# Mutating a minibinder against ArtM

The target is the arginine transport ATP-binding protein ArtM from Halolactibacillus sp. JCM 19043.

Target sequence: MFPLLTVREHVIYFLKAYDKPVNDEMIDKLFDRFDLLDKQDKMGNELSKGMMQKVSICCALAVDPKVLIFDEPMVGLDPKAIKELKSIILELKEAGKIVLISTHMLEMVESLWDQVILMDKGKMIGSYDKESMGAMDLEELFFKKTGDDHE

Starting binder: GEPFVFFFGGFVSVVVYVNPKDPEEIYKEIKELVEKLLKIYQKENGDDEFRDKYEKIVNNPKNISEALSELIVLLFKLLRALRKLKKKKH

Co-folded model of the target and the binder:
Amino acid sequence: MFPLLTVREHVIYFLKAYDKPVNDEMIDKLFDRFDLLDKQDKMGNELSKGMMQKVSICCALAVDPKVLIFDEPMVGLDPKAIKELKSIILELKEAGKIVLISTHMLEMVESLWDQVILMDKGKMIGSYDKESMGAMDLEELFFKKTGDDHE
Amino acid sequence: GEPFVFFFGGFVSVVVYVNPKDPEEIYKEIKELVEKLLKIYQKENGDDEFRDKYEKIVNNPKNISEALSELIVLLFKLLRALRKLKKKKH
């Protein structure tokens, strides 16, 4: 986060840093999706935590990398932004991108995952795909593995 | 190389990834990324346990899927450690 750059300048900075063309139409569309069009002239030091999260997501998407890593991306987002982020993640999947998401908001990612790595106290306690999961959802699996592991 | 961007958040209870690609292709991309981040981390801290954990994973893989899962976990831990260094720098 650069406190003296505007919202739009953040995206332009990352595009230039990654040797990507500045495409104003693409930037406008991203800002529209996250309700940032009317806020794009705000400085980094004027942003709420939720707005900073949205700007960071827009920067990642604008660069269009092969691997996108989201560390607790839902925290601080309003419900409309969460819905939009979910839609974007599905678009990235269709485009063949590698998307890594860390979260404790299991219900928010239930519709998104292909593989899950369960963590407890910094340790991996299991790795599953849809086939090995069966009908169990992530929340059930997490409680089963962390609350009671009946051998 | 392809660029990547990441976000920082709280502690992880579940790591989920979304990718229809071959595990070997994913492994290659994640391994390369971890190596880049390790070099950055070591310039700031010298020798550390992250390098040791990485070497153990890549030099003794039982299978690609297991190694990939361990690398992804290491990646998130490394990214969080790098974030903490940024906060302490003045």
């Amino acid at each position: 986060m650069f406190p003296l750059l505007t919202v739009r300048e953040h995206v332009i900075y990352f595009l230039k840093a990654y040797d990507k063309p500045v495409n104003d139409e693409m930037i406008d569309k991203l800002f529209d999706r996250f309700d940032l069009l009317d806020k794009q002239d705000k400085m980094g030091n004027e942003l709420s935590k939720g707005m900073m999260q949205k700007v960071s997501i827009c920067c990642a998407l604008a660069v269009d990398p092969k691997v996108l890593i989201f560390d607790e991306p839902m925290v601080g987002l309003d419900p409309k932004a969460i819905k939009e982020l979910k839609s974007i993640i599905l678009e990235l999947k269709e485009a063949g991108k590698i998307v890594l998401i860390s979260t404790h908001m299991l219900e928010m990612v239930e519709s998104l995952w292909d593989q899950v790595i369960l963590m407890d106290k910094g340790k991996m306690i299991g790795s599953y795909d849809k086939e090995s999961m069966g009908a169990m959802d992530l929340e059930e699996l997490f409680f089963k593995k962390t609350g009671d592991d009946h051998e | 190389g392809e660029p990547f961007v990441f976000f920082f958040g709280g502690f992880v209870s579940v790591v989920v990834y979304v990718n229809p690609k071959d595990p070997e292709e994913i492994y290659k991309e994640i391994k390369e990324l971890v190596e880049k981040l390790l070099k950055i981390y070591q310039k700031e801290n010298g020798d550390d346990e992250f390098r040791d954990k990485y070497e153990k994973i890549v030099n003794n893989p039982k299978n690609i899927s297991e190694a990939l899962s361990e690398l992804i976990v290491l990646l998130f831990k490394l990214l969080r450690a790098l974030r903490k260094l940024k906060k302490k720098k003045h």

All structures and binding effects here are computational predictions, with no experimental measurements behind them.

## Step 1: F7V

Binder loop residue Phe7 rests against the target's Ser56, Ile57 and Ala60 and forms a backbone hydrogen bond with Asp71. It is changed to valine, and the predicted outcome for binding is essentially no change. Val7 has no lasting target contact, which suggests that the ring is dispensable here. The starting design remains the current lead.

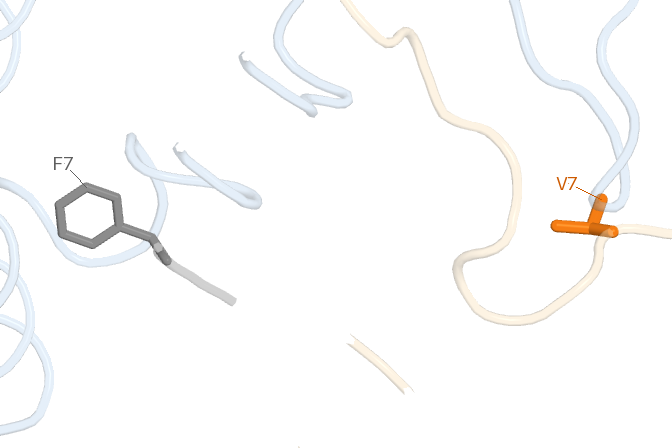
F7V with the old binder laid onto the new pose, in the close-up colours (old side chain gray, new orange, target blue), though no target residue is near enough to draw. Dashes in these pictures mark polar contacts in a single prediction; the discussion ignores those that don't recur across predictions.

## Step 2: P3A + N19S

In the binder, first-strand Pro3 only grazes target Val67, while loop residue Asn19 touches target Ile98 and hydrogen-bonds through its backbone to Asp114. Following P3A + N19S, the binder is predicted to bind more strongly.

Ser19 keeps both interactions. Ala3 settles against target Val67 and makes a backbone hydrogen bond to Tyr18, and binder Glu2 now pairs with the backbone of target Lys66 and Val67. Removing proline frees a backbone NH and may help the strand extend, although neither mutation is tested alone. Both enter the current lead.

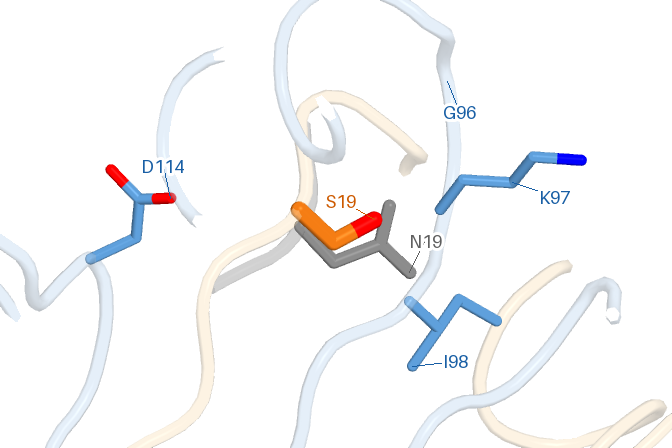
N19S with target Gly96, Lys97, Ile98 and Asp114.

## Step 3: F8L

Binder loop residue Phe8 touches target Gln53 and Val75 and shares a backbone hydrogen bond with Asp71. Swap in F8L and the modelled binder binds much like the current lead. Leu8 retains only the Gln53 contact, so the others seem to contribute little. The mutation is not kept.

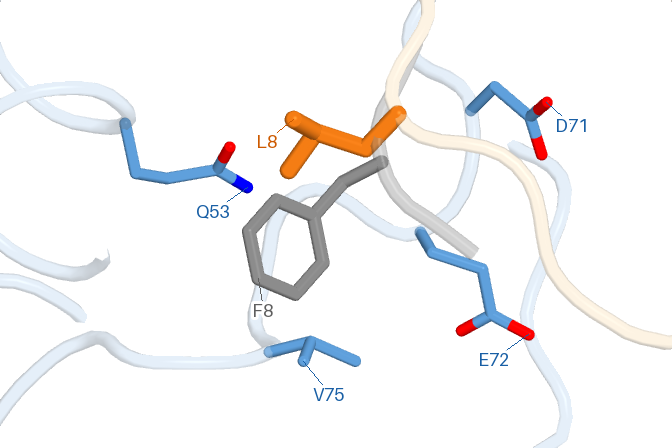
F8L with target Gln53, Asp71, Glu72 and Val75.

## Step 4: V16Q + K77S

Val16, in the binder's second strand, pairs with the backbone of target Ile101 and nestles among Ile101, Val109, Trp113 and Val116. Lys77, in its third helix, hydrogen-bonds to the backbone of target Gly122. Under V16Q + K77S, the interface is expected to weaken.

Both new residues only skim the target, and the binder's N-terminal pairing also disappears. A polar amide probably suits the hydrophobic pocket poorly, and serine may be too short to reach Gly122. Either could be responsible, and neither is kept.

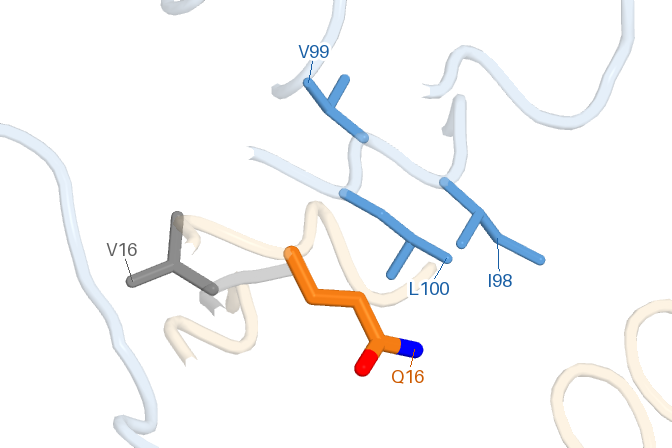
V16Q with target Ile98, Val99 and Leu100, the old binder laid onto the new pose.

## Step 5: E2F

Binder Glu2 lies against target Lys66 and pairs with the backbone of Lys66 and Val67. Our calculations indicate that E2F favors complex formation.

Phe2 contacts target Val67 and takes over the backbone hydrogen bond to Tyr18 from binder Ala3. The strand appears to shift: binder Gly1 now pairs with target Lys66, and Ala3 moves onto Ala60 and Pro65. Nonpolar side chains may cover this patch better in the new arrangement. E2F joins the current lead.

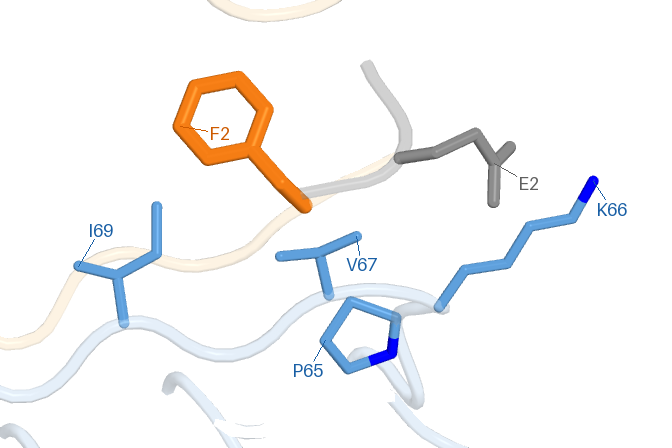
E2F with target Pro65, Lys66, Val67 and Ile69.

## Step 6: F7L

In the current lead, Phe7 touches target Lys49, Gln53 and Val75 and keeps its backbone bond to Asp71. It becomes leucine, and the computed outcome for binding is about the same. Leu7 touches only target Asp71, while binder Phe6 picks up Ser56. As with valine, the loop seems to tolerate a smaller hydrophobic residue. Phe7 stays.

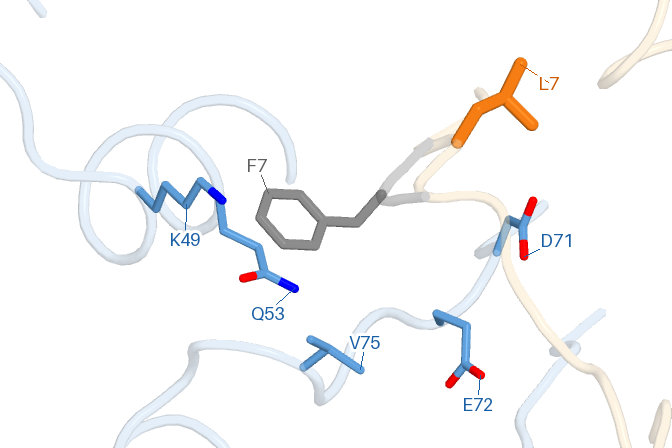
F7L with target Lys49, Gln53, Asp71, Glu72 and Val75.

## Step 7: V14A

Binder Val14, in the second strand, pairs with the backbone of target Thr103 and presses against Thr103, Val116 and Leu118. Following V14A, predicted binding is stronger.

Ala14 keeps only the backbone bond. Nearby, binder Phe7 gains target Ser56 and Ile57 and Phe8 gains Glu72, while a few other contacts lapse. Valine may crowd this site, though the contacts alone do not establish that. V14A is carried into the current lead.

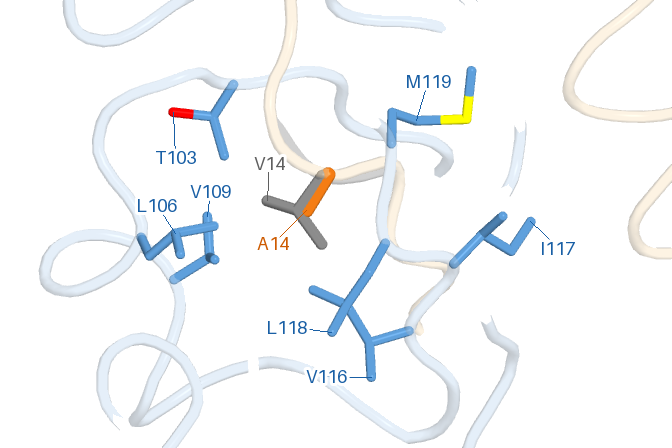
V14A with target Thr103, Leu106, Val116 and Leu118 among the surrounding residues.

## Step 8: V12P

Binder Val12 sits just before the second strand and touches target Ser102. Swap in V12P and the result is a weaker binder in the model. Pro12 touches target Ser102 and Thr103, but neighbouring binder Ser13 loses His104. Proline's rigid backbone may distort the entry into the strand. Val12 stays.

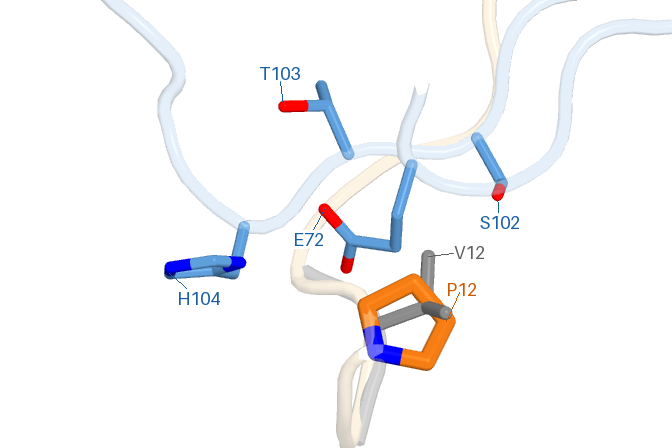
V12P with target Glu72, Ser102, Thr103 and His104.

## Step 9: G1D + G10E

Binder Gly1 pairs with the backbone of target Lys66 and Val67, while loop residue Gly10 has no persistent target contact. Under G1D + G10E, the predicted interface becomes far weaker.

Asp1 keeps only the Lys66 bond, Glu10 finds no partner, and binder Phe7 loses target Ser56, Ile57 and Asp71. The loop may need glycine's flexibility, or added negative charge may be unwelcome near target Asp71 and Glu72. The two effects cannot be separated, and both mutations are dropped.

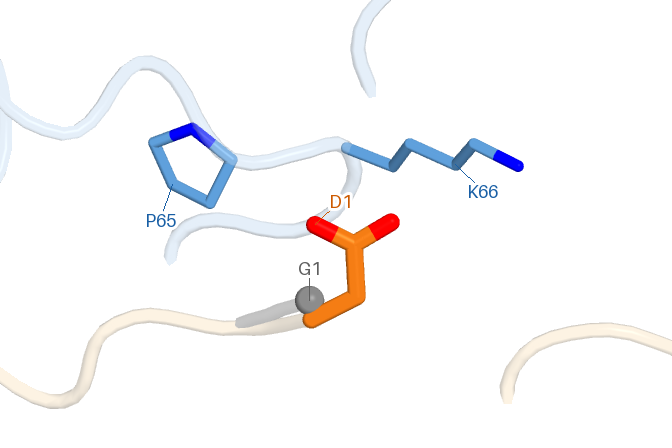
G1D with target Pro65 and Lys66.

## Step 10: V5N + F7N

Binder Val5, in the first strand, contacts target Ser56 and Phe70 and pairs with the backbone of Ile69 and Asp71. Binder Phe7 now spans target Gln53, Ser56, Ile57, Glu72 and Pro73. Our calculations indicate that V5N + F7N disfavors complex formation.

The backbone pairing survives, Asn5 adds hydrogen bonds to target Gln53 and Ser56, and Asn7 bonds to the backbone of Glu72 and Val75. These bonds probably fail to repay the lost hydrophobic cover and the cost of stripping water from amides. Neither mutation is kept.

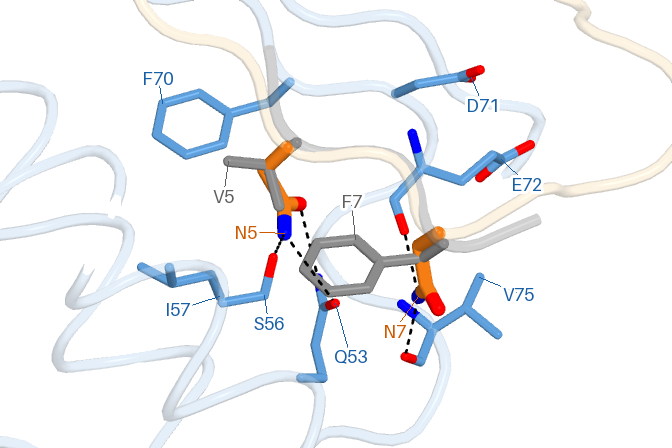
V5N + F7N with target Gln53, Ser56, Ile57, Phe70, Asp71, Glu72 and Val75.

## Step 11: S13P

Binder Ser13, in the second strand, pairs with the backbone of target Thr103 and Met119 and touches His104, Leu106 and Phe142. It is changed to proline, and the expected outcome is a decline in binding. Pro13 keeps the Met119 bond but loses the Thr103 bond and the Leu106 contact. Proline has no backbone NH to donate, a likely explanation. Ser13 stays.

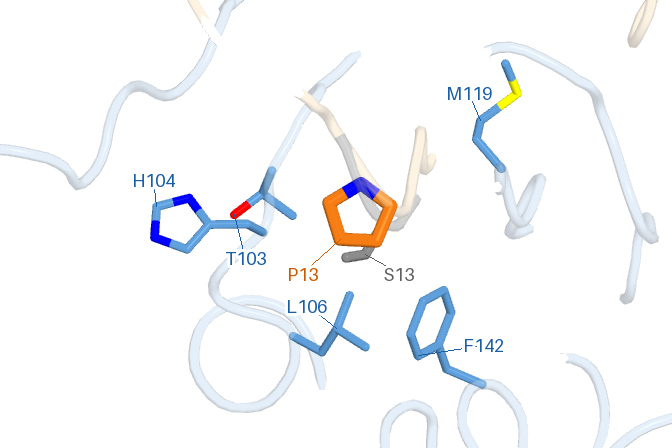
S13P with target Thr103, His104, Leu106, Met119 and Phe142.

## Step 12: L75H

Leu75, in the binder's third helix, leans on target Ile69. Following L75H, the binder is predicted to bind much more weakly. His75 still touches Ile69, but binder Phe4 and Phe7 lose target contacts. A polar ring probably fits badly in this hydrophobic spot and may unsettle the first strand. Leu75 stays.

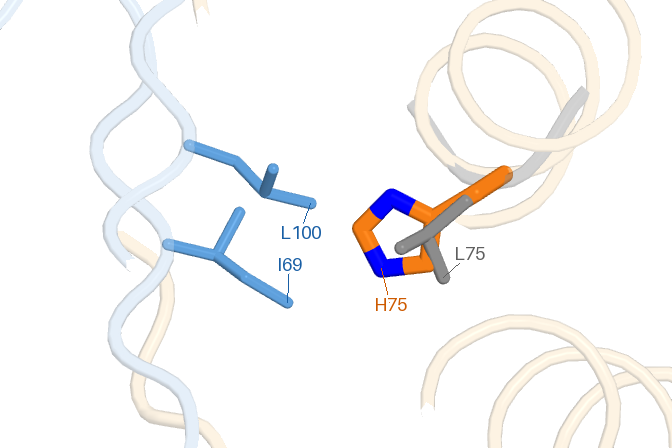
L75H with target Ile69 and Leu100.

## Step 13: F4V + V5N

Binder Phe4 lies against target Ile69 and Asp71, next to Val5 and its backbone pairing with those same residues. Swap in F4V + V5N and the computed binding ends up weaker.

Both new residues make only glancing contact, and binder Phe6 and Phe7 also lose contacts, suggesting a loosened strand. V5N has now appeared in two unfavorable pairs, but never alone. The current lead is unchanged.

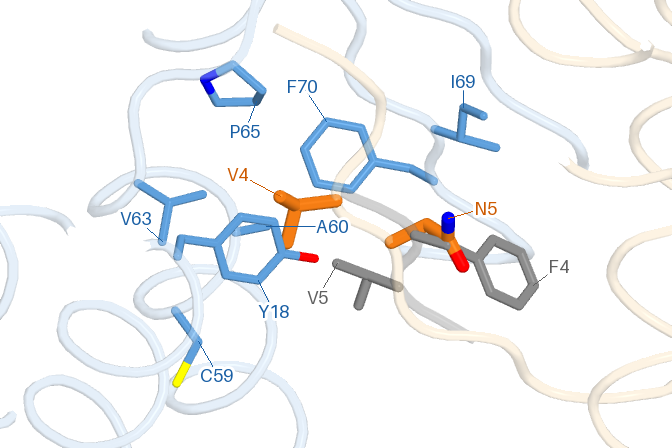
F4V + V5N with target Tyr18, Ala60, Ile69 and Phe70 among the surrounding residues.

## Step 14: S13P + S65K

Binder Ser13 pairs with target Thr103 and Met119, whereas Ser65, in the third helix, has no stable target contact. Under S13P + S65K, the modelled interface weakens. Lys65 forms a salt bridge with target Asp129, but Pro13 again loses the Thr103 bond. Since S13P alone is unfavorable, the added bridge apparently cannot compensate. Both mutations are dropped.

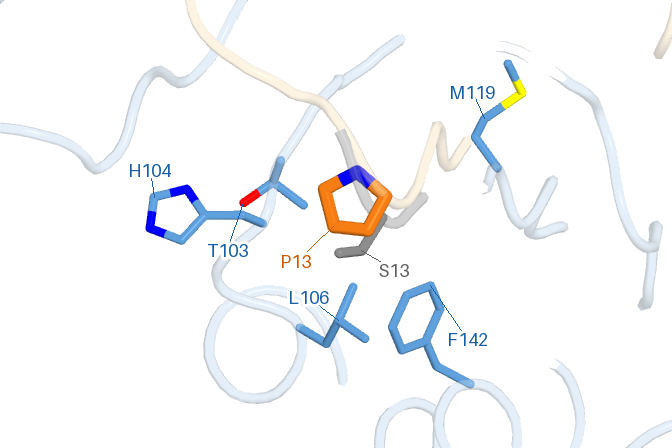
S13P with target Thr103, His104, Leu106, Met119 and Phe142.

## Step 15: L75I + L79I

Binder Leu75 and Leu79, a helical turn apart, both touch target Ile69. Our calculations indicate that L75I + L79I disfavors complex formation.

Ile79 holds its contact, but Ile75 merely brushes target Ile69 and Leu100, and binder Tyr17 loses Leu100. Hydrophobicity is conserved, so shape is the likelier cause: isoleucine branches closer to the backbone and suits helices less well. Both leucines stay.

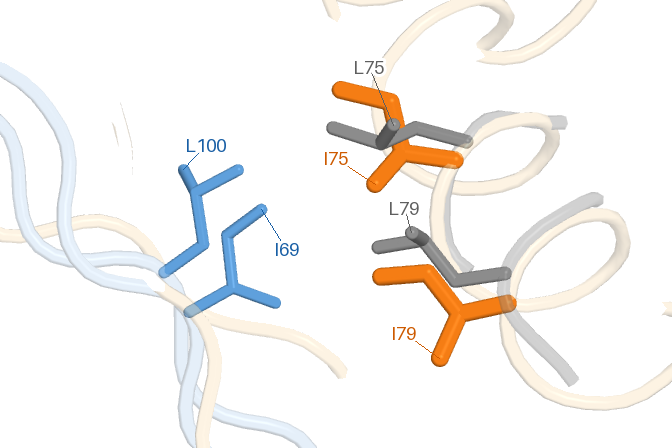
L75I + L79I with target Ile69 and Leu100.

## Step 16: V15L + P20K

Binder Val15, in the second strand, touches target Ser102 and Ile117 and pairs with the Ile117 backbone. Loop residue Pro20 rests on target Lys93 and Gly96. Both are mutated, and the predicted outcome for binding is no real change.

Leu15 additionally reaches target Met119 and Lys20 forms a salt bridge with Glu94, while binder Phe7 loses some contacts. Gains and losses may cancel, or the new contacts may be worth little. Neither mutation is kept.

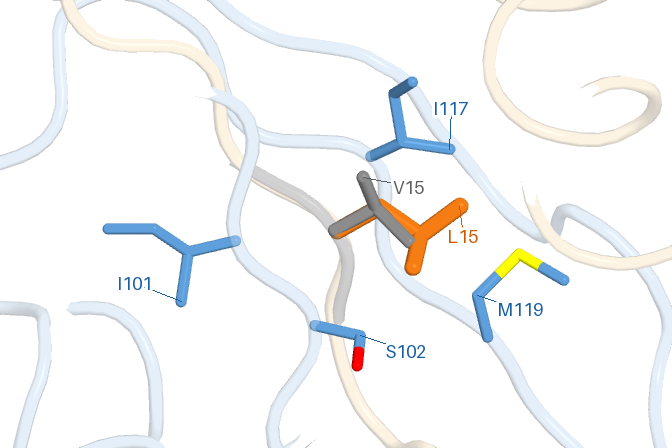
V15L with target Ile101, Ser102, Ile117 and Met119.

## Step 17: F2M

Binder Phe2 contacts target Val67 and makes a backbone hydrogen bond to Tyr18. Following F2M, the binder is expected to bind more weakly. Met2 keeps the hydrogen bond but loses Val67, suggesting that a flexible chain covers this patch less well than a flat ring. Phe2 stays.

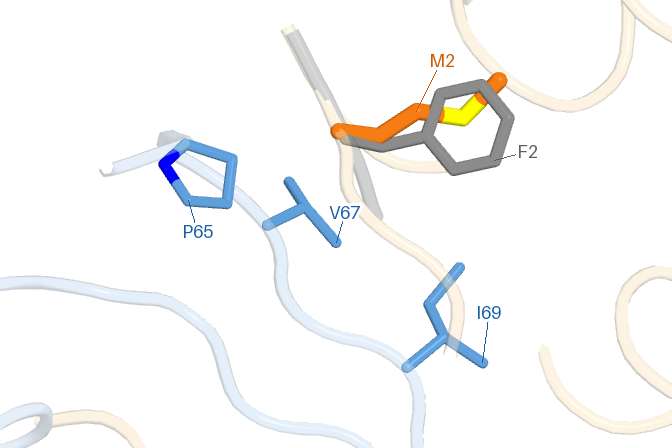
F2M with target Pro65, Val67 and Ile69.

## The final design

The best design overall comes from step 7 and carries E2F + P3A + V14A + N19S. It is predicted to bind far better than the starting binder, with a confidently modelled interface.

Final binder: GFAFVFFFGGFVSAVVYVSPKDPEEIYKEIKELVEKLLKIYQKENGDDEFRDKYEKIVNNPKNISEALSELIVLLFKLLRALRKLKKKKH

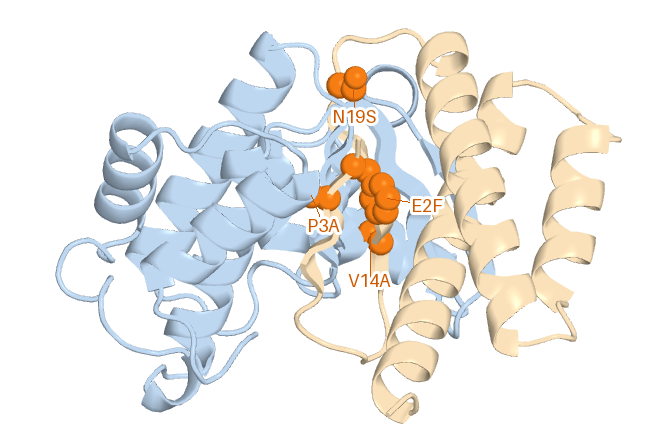
The final complex, with the target pale blue, the binder pale orange and side chains that differ from the start as orange spheres.

## What ArtM wants from a binder

The predictions favor two binder strands paired with the target's backbone: residues 1 to 7 along target Lys66 to Asp71, and residues 13 to 18 between target Val99 to Thr103 and Asp114 to Met119. The third helix adds hydrophobic cover over target Ile69, Leu100 and Ile117, plus a salt bridge from binder Arg80 to target Asp71.

On the binder, they favor an aromatic ring at position 2, a small alanine at 14 and leucine at 75. Evidence from paired mutations also supports alanine at 3, serine at 19, hydrophobic residues at 4, 5 and 16, and glycine at 1 and 10. Positions 7 and 8 tolerate smaller hydrophobic side chains.

The predictions argue against proline at 12 or 13, histidine at 75 and, less directly, polar amides at hydrophobic strand sites. Extra hydrogen bonds or salt bridges do not by themselves improve modelled binding, so backbone pairing and a close nonpolar fit come first.